The target is a bacterial prolyl oligopeptidase.

Target sequence: MISFAQVRIARPTNQLTKVIPFYTEGLGLPQLSSFTDHAGYSGVMVGLPGREYHLEFTQHEAGSPGAAPTKDNLLVLYIPDPTEFSKAVVRLQNLGYFPVSPENPYWQDKSFTFEDPDGWRVVLFRGTWGEVE

Starting nanobody binder, numbered sequentially along the chain: EVQLVESGGGVVQPGGSLRLSCAASGFLFDLLWMSWVRQAPGKGPEWVSYINHDGGITRYADSVKGRFTISRDNSKNTLYLQMNSLRPEDTALYYCAKPSGASGLESFDLSSQGTLVTVSS

Modelled complex:
Amino acid sequence: MISFAQVRIARPTNQLTKVIPFYTEGLGLPQLSSFTDHAGYSGVMVGLPGREYHLEFTQHEAGSPGAAPTKDNLLVLYIPDPTEFSKAVVRLQNLGYFPVSPENPYWQDKSFTFEDPDGWRVVLFRGTWGEVE
Amino acid sequence: EVQLVESGGGVVQPGGSLRLSCAASGFLFDLLWMSWVRQAPGKGPEWVSYINHDGGITRYADSVKGRFTISRDNSKNTLYLQMNSLRPEDTALYYCAKPSGASGLESFDLSSQGTLVTVSS
């Protein structure tokens, strides 16, 4: 088994100023760091509280890949507390982000799928993975 | 599966009233904003009104403001549209809809049957 300390998931964008509020204001993820003018790139890192993960969004001055590559590229957030789940769903809608139909029907039940401004999909799932009854 | 079933349409004279209902199932209705959308014959869809998840926020198109009232009963998974002072230009097929995507409240999936409202003398 590979041993590692941290995970970074990096995604390109042509619209940092529009993408970051989805994660910070919508999902409540803290901004951890940012940078400008590093080999033509600017970027913002947002955290996943209580985890050794973060997301990085980068934008190149000459242009980046824009849209998400498919509707099946998912970030799944398992939220077992019903109150916290409901707050997240309501907060995203208050910001103008409304659920879309998932490609895989597995995500139709117990979850809502949202798209960030580039079409990258975030699934908010009410529960945890590996619940055995 | 997500299902939205509209009812309450009919034929009324100008100045009349109708109350539309939309029965929702297959999703967590009480967490989602909802909209009414109408489509007159030969025209594209026109947004009419929206209401947030608990009814605390409502908005109306200028063409219906003051005459139509959107409401919801989350215990019955039902959305309502009270239409007063109806005019011939309100004649349309009326749909309830879940707003969709990041383009705001004007993106709609109109896969339901709708309910027809005809206003004529």
């Amino acid at each position: 088994m590979i041993s590692f300390a941290q995970v970074r998931i990096a995604r390109p964008t042509n619209q940092l100023t529009k993408v970051i509020p989805f994660y910070t204001e919508g999902l409540g993820l803290p901004q951890l760091s940012s940078f400008t003018d590093h080999a033509g790139y600017s970027g913002v890192m947002v955290g996943l509280p209580g985890r050794e993960y973060h997301l990085e969004f980068t934008q190149h001055e000459a242009g980046s890949p824009g849209a998400a590559p498919t509707k099946d590229n998912l970030l799944v957030l398992y939220i077992p507390d019903p109150t916290e789940f409901s707050k997240a769903v309501v907060r995203l809608q208050n910001l103008g982000y409304f659920p879309v139909s998932p490609e895989n029907p597995y995500w139709q039940d117990k979850s809502f799928t949202f798209e960030d401004p580039d079409g990258w999909r975030v699934v908010l799932f009410r529960g945890t993975w590996g619940e055995v009854e | 599966e997500v299902q939205l079933v509209e009812s309450g349409g009919g034929v009324v004279q100008p100045g009349g009233s109708l109350r539309l209902s939309c029965a929702a199932s297959g999703f967590l209705f009480d967490l989602l904003w909802m909209s009414w959308v109408r489509q007159a014959p030969g025209k594209g869809p026109e947004w009419v009104s929206y209401i947030n998840h608990d009814g605390g926020i409502t908005r109306y198109a200028d063409s219906v403001k003051g005459r139509f009232t959107i409401s919801r009963d989350n215990s019955k998974n039902t959305l309502y549209l009270q239409m007063n002072s109806l005019r011939p230009e309100d004649t349309a097929l009326y749909y309830c809809a879940k707003p969709s995507g990041a383009s705001g409240l004007e993106s709609f999936d109109l896969s339901s049957q709708g309910t027809l409202v005809t206003v004529s003398s």

All structures and outcomes described here are model predictions, untested by experiment.

## Candidate 1

The starting design is the first template, the best design so far on which mutations are made. G101L replaces a binder glycine whose backbone hydrogen-bonds to that of target Phe98. The calculation strongly disfavors it. No reliable binding pose emerges, possibly because the close approach of the backbones leaves little room for a side chain.

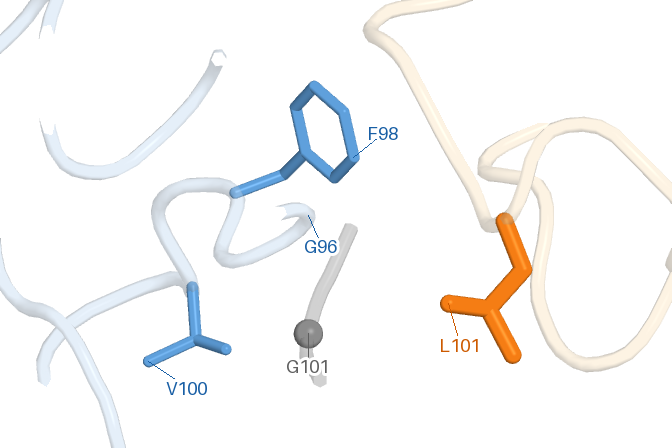
G101L overlaid on the template's pose, with the old residue gray, the new one orange, and target Gly96, Phe98 and Val100 blue. Dashes in these pictures mark polar contacts in a single prediction; the discussion ignores those that don't recur across predictions.

## Candidate 2

L28M changes a leucine that rests against target Phe112. This mutation is favored, and the candidate becomes the template. Met28 keeps that contact and also reaches target Phe85, Lys110 and Ser111, while binder Leu31 now meets Phe112. The longer, unbranched side chain probably follows this partly aromatic surface more closely.

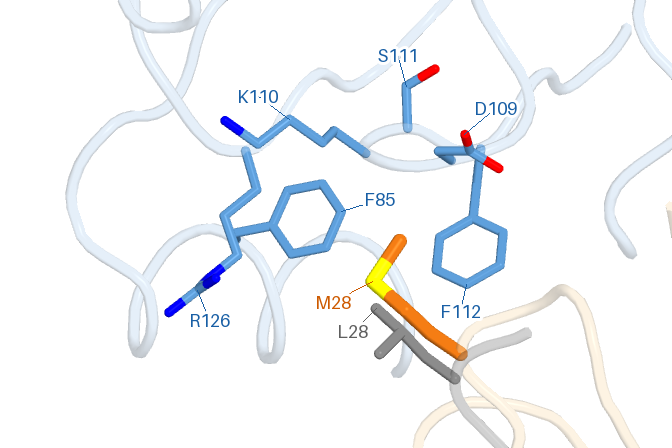
L28M beside target Phe85, Lys110, Ser111 and Phe112.

## Candidate 3

L32F, P99A and G104I are combined. Binder Leu32 contacts target Pro99 and Phe112, binder Pro99 contacts target Phe98, and Gly104 grazes target Gly96 and Phe98. The combination is disfavored.

Phe32 and Ala99 keep their partners, Ile104 meets Phe98, and hydrogen bonds form to the backbone of target Pro99. These gains may be outweighed by the loss of binder Trp33's hydrogen bond to target Gln93 and of packing against target Tyr97 and Ser111.

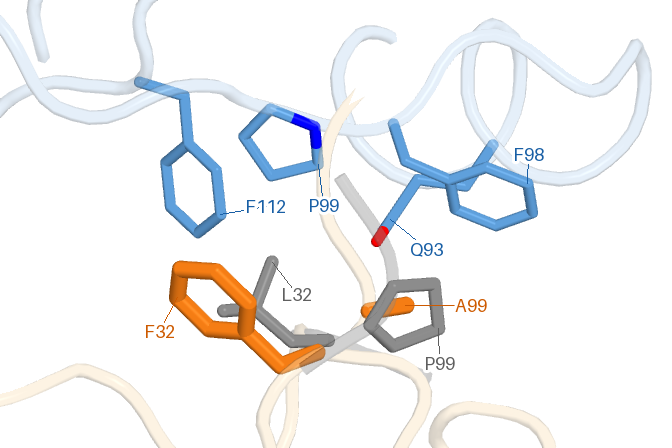
L32F and P99A with target Gln93, Phe98, Pro99 and Phe112.

## Candidate 4

This candidate carries L31D, G101Y and A102G. Leu31 lies against target Phe85, Ser86 and Phe112 and hydrogen-bonds through its backbone to Gln93. Gly101 pairs with target Phe98, and Ala102 touches target Tyr97. The set is heavily disfavored, and the binder cannot be placed with confidence. A charge against aromatic rings or bulk at the backbone pairing could each be responsible.

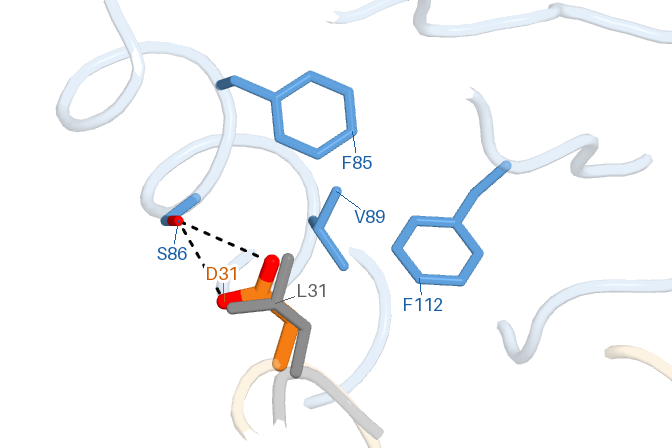
L31D near target Phe85, Ser86, Val89 and Phe112.

## Candidate 5

L32Y, S100L and G101A alter the leucine on target Pro99 and Phe112, a serine skimming target Phe98 through Val100, and the glycine bonded to Phe98. The calculation disfavors them by a wide margin and finds no dependable pose. Even a methyl group may be unwelcome at position 101, although the accompanying mutations prevent a firm assignment.

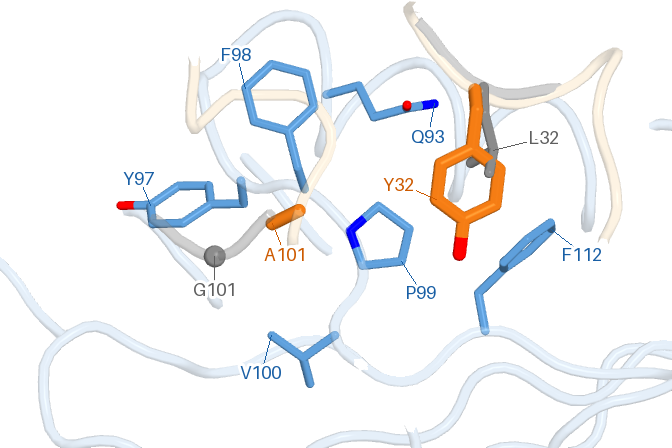
G101A and L32Y overlaid on the template's pose, near target Phe98, Pro99 and Phe112.

## Candidate 6

H53F replaces a histidine that sits against target Val90. It is disfavored. Phe53 still touches Val90, and binder Val2 gains a contact with target Gln108, so the contacts do not explain the decline. Histidine's smaller, more polar ring may suit this site better.

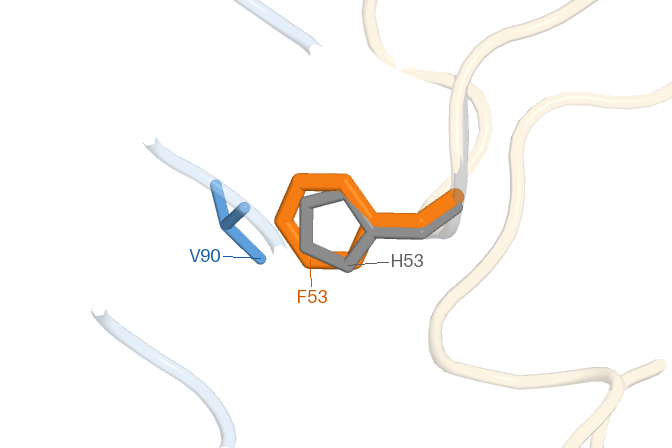
H53F next to target Val90.

## Candidate 7

L32V, W33V and L105N trim the binder's hydrophobic surface. Leu32 touches target Pro99 and Phe112, Trp33 touches target Gln93 and Phe98, and Leu105 also meets Phe98. The calculation is essentially indifferent, and the template stays.

Val32 retains only Phe112 and Asn105 has no stable partner, but Val33 preserves tryptophan's contacts, including the backbone hydrogen bond to Gln93. Packing on target Tyr97 is lost. A hydrogen bond from binder Ser100 to target Pro99 and contact between binder Ser103 and target Gly96 may compensate.

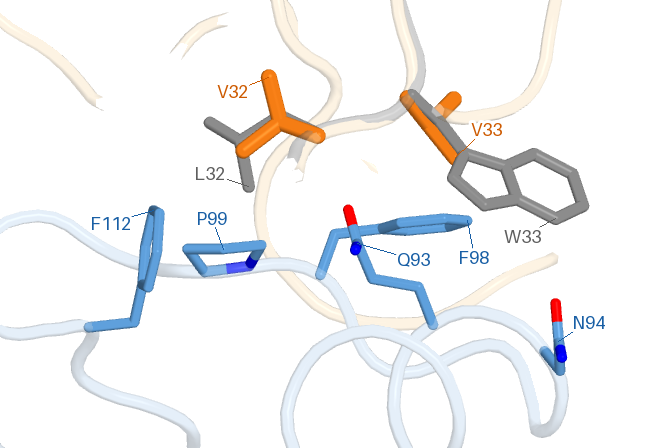
W33V and L32V with target Gln93, Phe98, Pro99 and Phe112.

## Candidate 8

M28K, S100F and L105F change the methionine spanning target Phe85 and Lys110 through Phe112, the lightly engaged serine, and the leucine on target Phe98. The result is strongly disfavored.

Phe100 reaches target Val100 and Phe105 stays on Phe98, but Lys28 keeps only Phe112, which binder Leu31 no longer touches. Placing a positive charge on this nonpolar patch, near target Lys110, is a plausible cause, though it is not tested alone.

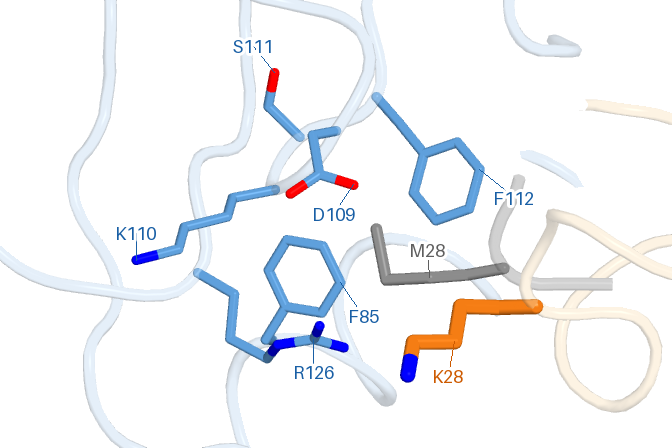
M28K beside target Phe85, Lys110 and Phe112.

## Candidate 9

L32W enlarges the side chain lying on target Pro99 and Phe112. The calculation disfavors the mutation. Trp32 has the same partners, and binder Gly101 adds a backbone hydrogen bond to target Pro99, but binder Ala102 leaves target Tyr97. The large ring may shift the neighboring binder loop without reaching useful new surface.

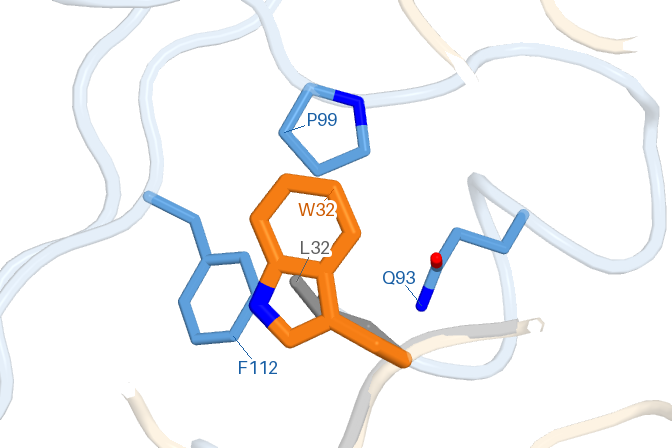
L32W with target Gln93, Pro99 and Phe112.

## Candidate 10

M28L, D30S and D109N restore the original leucine at the target's Phe85 and Phe112 patch and neutralize two binder aspartates that lack persistent target contacts. This candidate is disfavored. Leu28 reaches only Phe112, while Ser30 and Asn109 remain unengaged. The result mirrors candidate 2, pointing to the loss of methionine's broader packing.

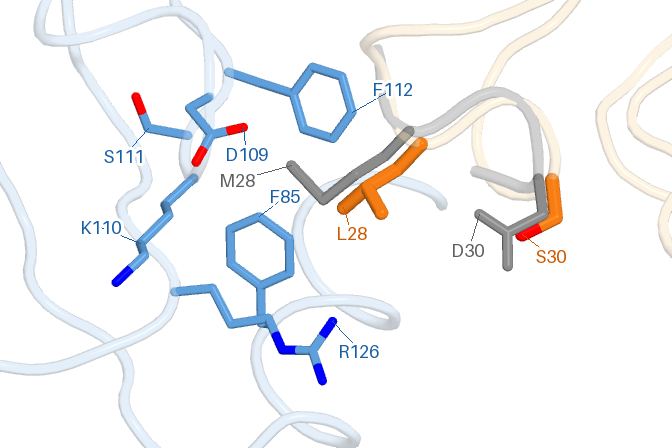
M28L and D30S near target Phe85, Lys110, Ser111 and Phe112.

## Candidate 11

L31Q, G101L and S103N affect the leucine on target Phe85, Ser86 and Phe112, the glycine paired with target Phe98, and a serine brushing target Gly96. Together they are sharply disfavored, leaving the binding pose uncertain. G101L had this effect alone, so little can be concluded about the other mutations.

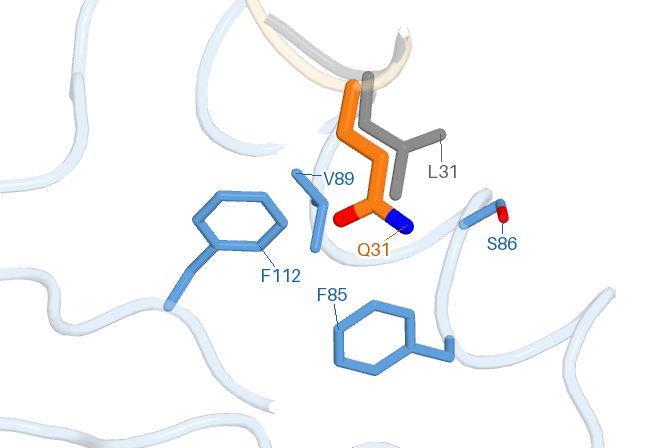
L31Q overlaid on the template's pose, beside target Phe85, Ser86, Val89 and Phe112.

## Candidate 12

S100W, G101T and G104V add bulk along the binder loop facing target Phe98. Gly101 supplies the backbone hydrogen bond there, while Ser100 and Gly104 make only glancing contact. The calculation disfavors the set.

A pose survives, but without that bond. Trp100 and Thr101 merely graze the target, Val104 has no lasting contact, and binder Ala102 and Leu105 leave target Tyr97 and Phe98, respectively. The added bulk probably holds the loop away from the surface.

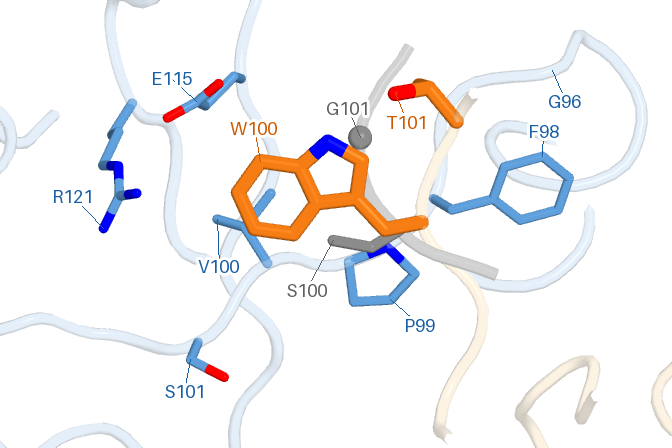
G101T and S100W with target Gly96, Phe98, Pro99 and Val100.

## Candidate 13

A102R puts a long, positively charged side chain in place of the alanine on target Tyr97. It is neither favored nor disfavored to any clear degree, and the template is unchanged.

Arg102 keeps Tyr97 and extends to target Glu115, Asp116, Pro117 and Gly119, forming a salt bridge with Glu115 and a hydrogen bond to the Pro117 backbone. Binder Ser100 also bonds to the backbone of target Pro99. The cost of desolvating and ordering arginine may cancel these gains.

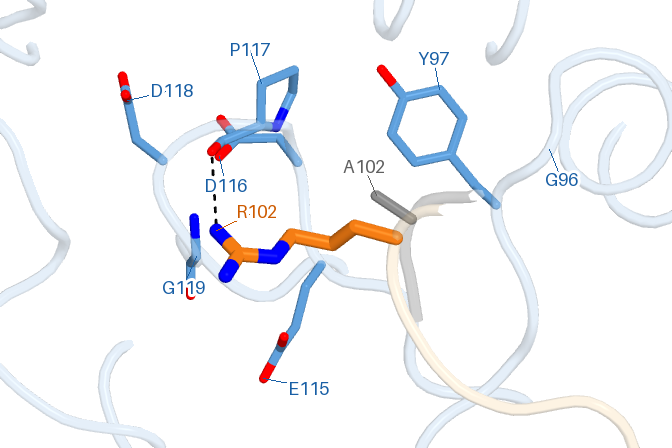
A102R with target Tyr97, Glu115, Asp116, Pro117 and Gly119.

## Candidate 14

M28Y, H53Y and L105K replace the methionine on the target's Phe85 and Phe112 patch, the histidine on target Val90 and the leucine on target Phe98. The candidate is disfavored.

Tyr28 trades target Ser111 for Arg126, and binder Leu31 loses Phe112. Tyr53 stays on Val90, while Lys105 disengages. A rigid ring at 28 may crowd Leu31, and Tyr53 resembles the disfavored Phe53, but the contributions cannot be separated.

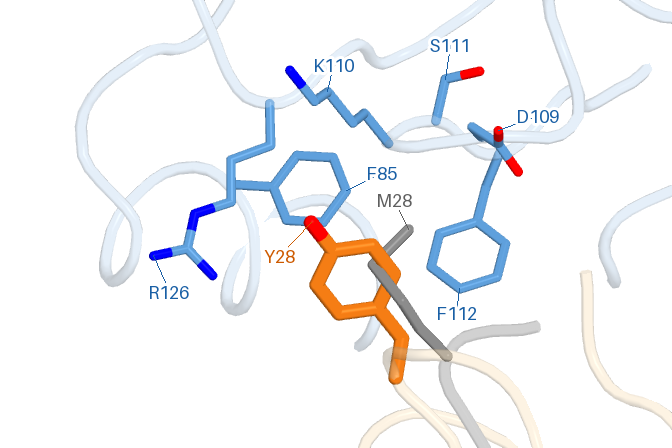
M28Y beside target Phe85, Lys110, Phe112 and Arg126.

## Candidate 15

M28R, L31I and G104L change both binder residues that share target Phe85 and Phe112, plus the glycine skimming target Gly96 and Phe98. The calculation strongly disfavors this combination and yields no trustworthy pose. Charge at 28 and branching near the backbone at 31 could disrupt the shared packing, and bulk at 104 may contribute.

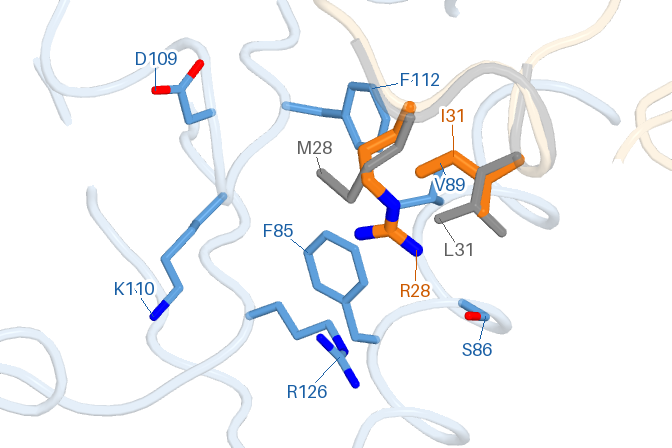
L31I and M28R overlaid on the template's pose, near target Phe85, Ser86, Lys110 and Phe112.

## Candidate 16

A102R, G104P and L105T alter the alanine on target Tyr97, the glycine grazing target Gly96 and Phe98, and the leucine on Phe98. The calculation favors the combination, which becomes the template.

Arg102 lies against Tyr97 and hydrogen-bonds to the Gly96 backbone, without the earlier salt bridge. Pro104 takes up contact with Phe98 as Thr105 gives it up. Binder Lys98 and Ser100 gain hydrogen bonds to the backbone of target Pro99, and binder Asp109 to that of target Ser101. Proline may stiffen the loop in a complementary shape. Since A102R alone was neutral, the gain appears to need at least one of the other mutations.

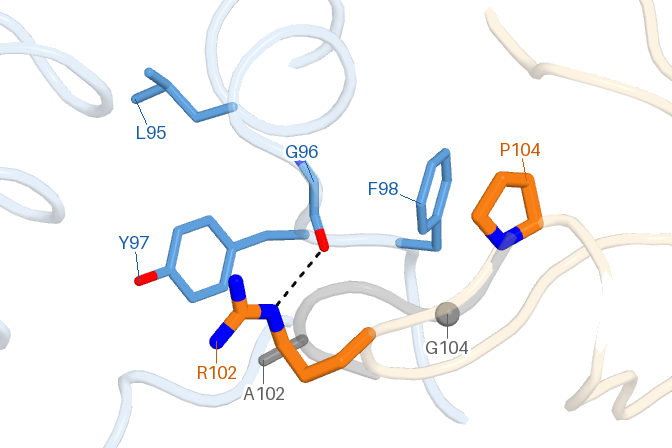
A102R and G104P with target Gly96, Tyr97 and Phe98.

## Candidate 17

P104M exchanges the proline resting on target Phe98 for a flexible side chain. The mutation is disfavored. Met104 still contacts Phe98, but binder Leu31 loses target Phe112. This suggests that proline contributes through loop shape as well as nonpolar contact.

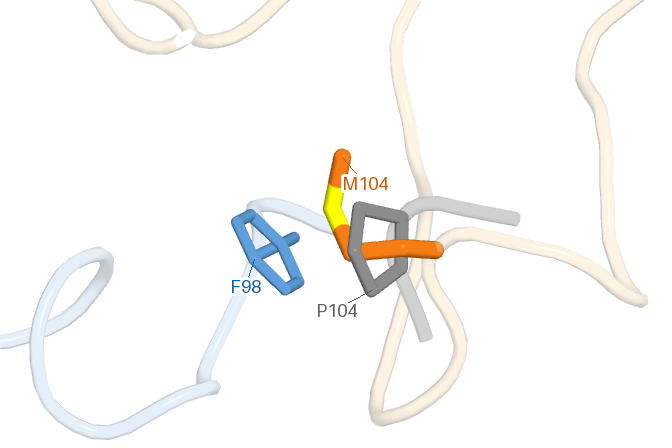
P104M next to target Phe98.

## What the predictions favor

The best design is candidate 16, carrying L28M, A102R, G104P and L105T. The calculation strongly favors it over the starting design and predicts its interface with confidence.

Final sequence: EVQLVESGGGVVQPGGSLRLSCAASGFMFDLLWMSWVRQAPGKGPEWVSYINHDGGITRYADSVKGRFTISRDNSKNTLYLQMNSLRPEDTALYYCAKPSGRSPTESFDLSSQGTLVTVSS

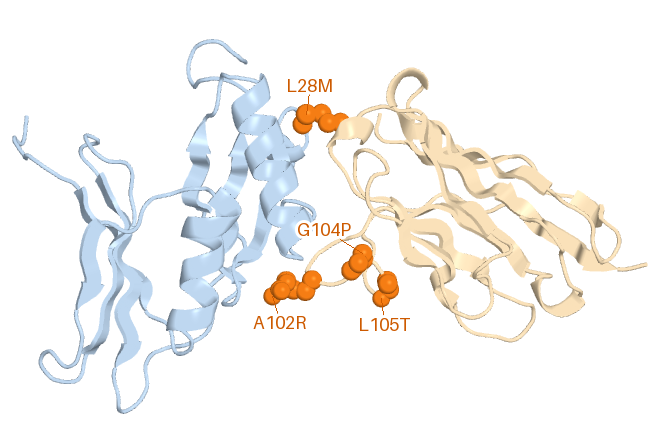
The final complex, with the target pale blue, the binder pale orange and the side chains that differ from the start as orange spheres.

The predictions favor nonpolar, nonaromatic side chains over target Phe85 and Phe112: methionine at binder position 28, supported by Leu31 and Leu32. The backbones of binder residues 31 and 33 hydrogen-bond to target Gln93, and valine can stand in for Trp33 in the one combination tried. Against target Val90, histidine is preferred to phenylalanine at binder position 53.

Along target Gly96 through Ser101, they favor a closely fitting loop that hydrogen-bonds to the target's backbone. Binder Gly101 pairs with target Phe98, binder Pro99 and Pro104 lie against that residue, and binder Lys98, Ser100, Arg102 and Asp109 supply polar contacts. Position 105 need not touch the target.

The clearest things to avoid are a side chain at 101, a bulky ring at 32, and replacement of Met28 or Pro104. Charged residues at 28 or 31 also appear unsuitable, though they occur only in combinations. Extra contacts alone, even a salt bridge, do not ensure better predicted binding.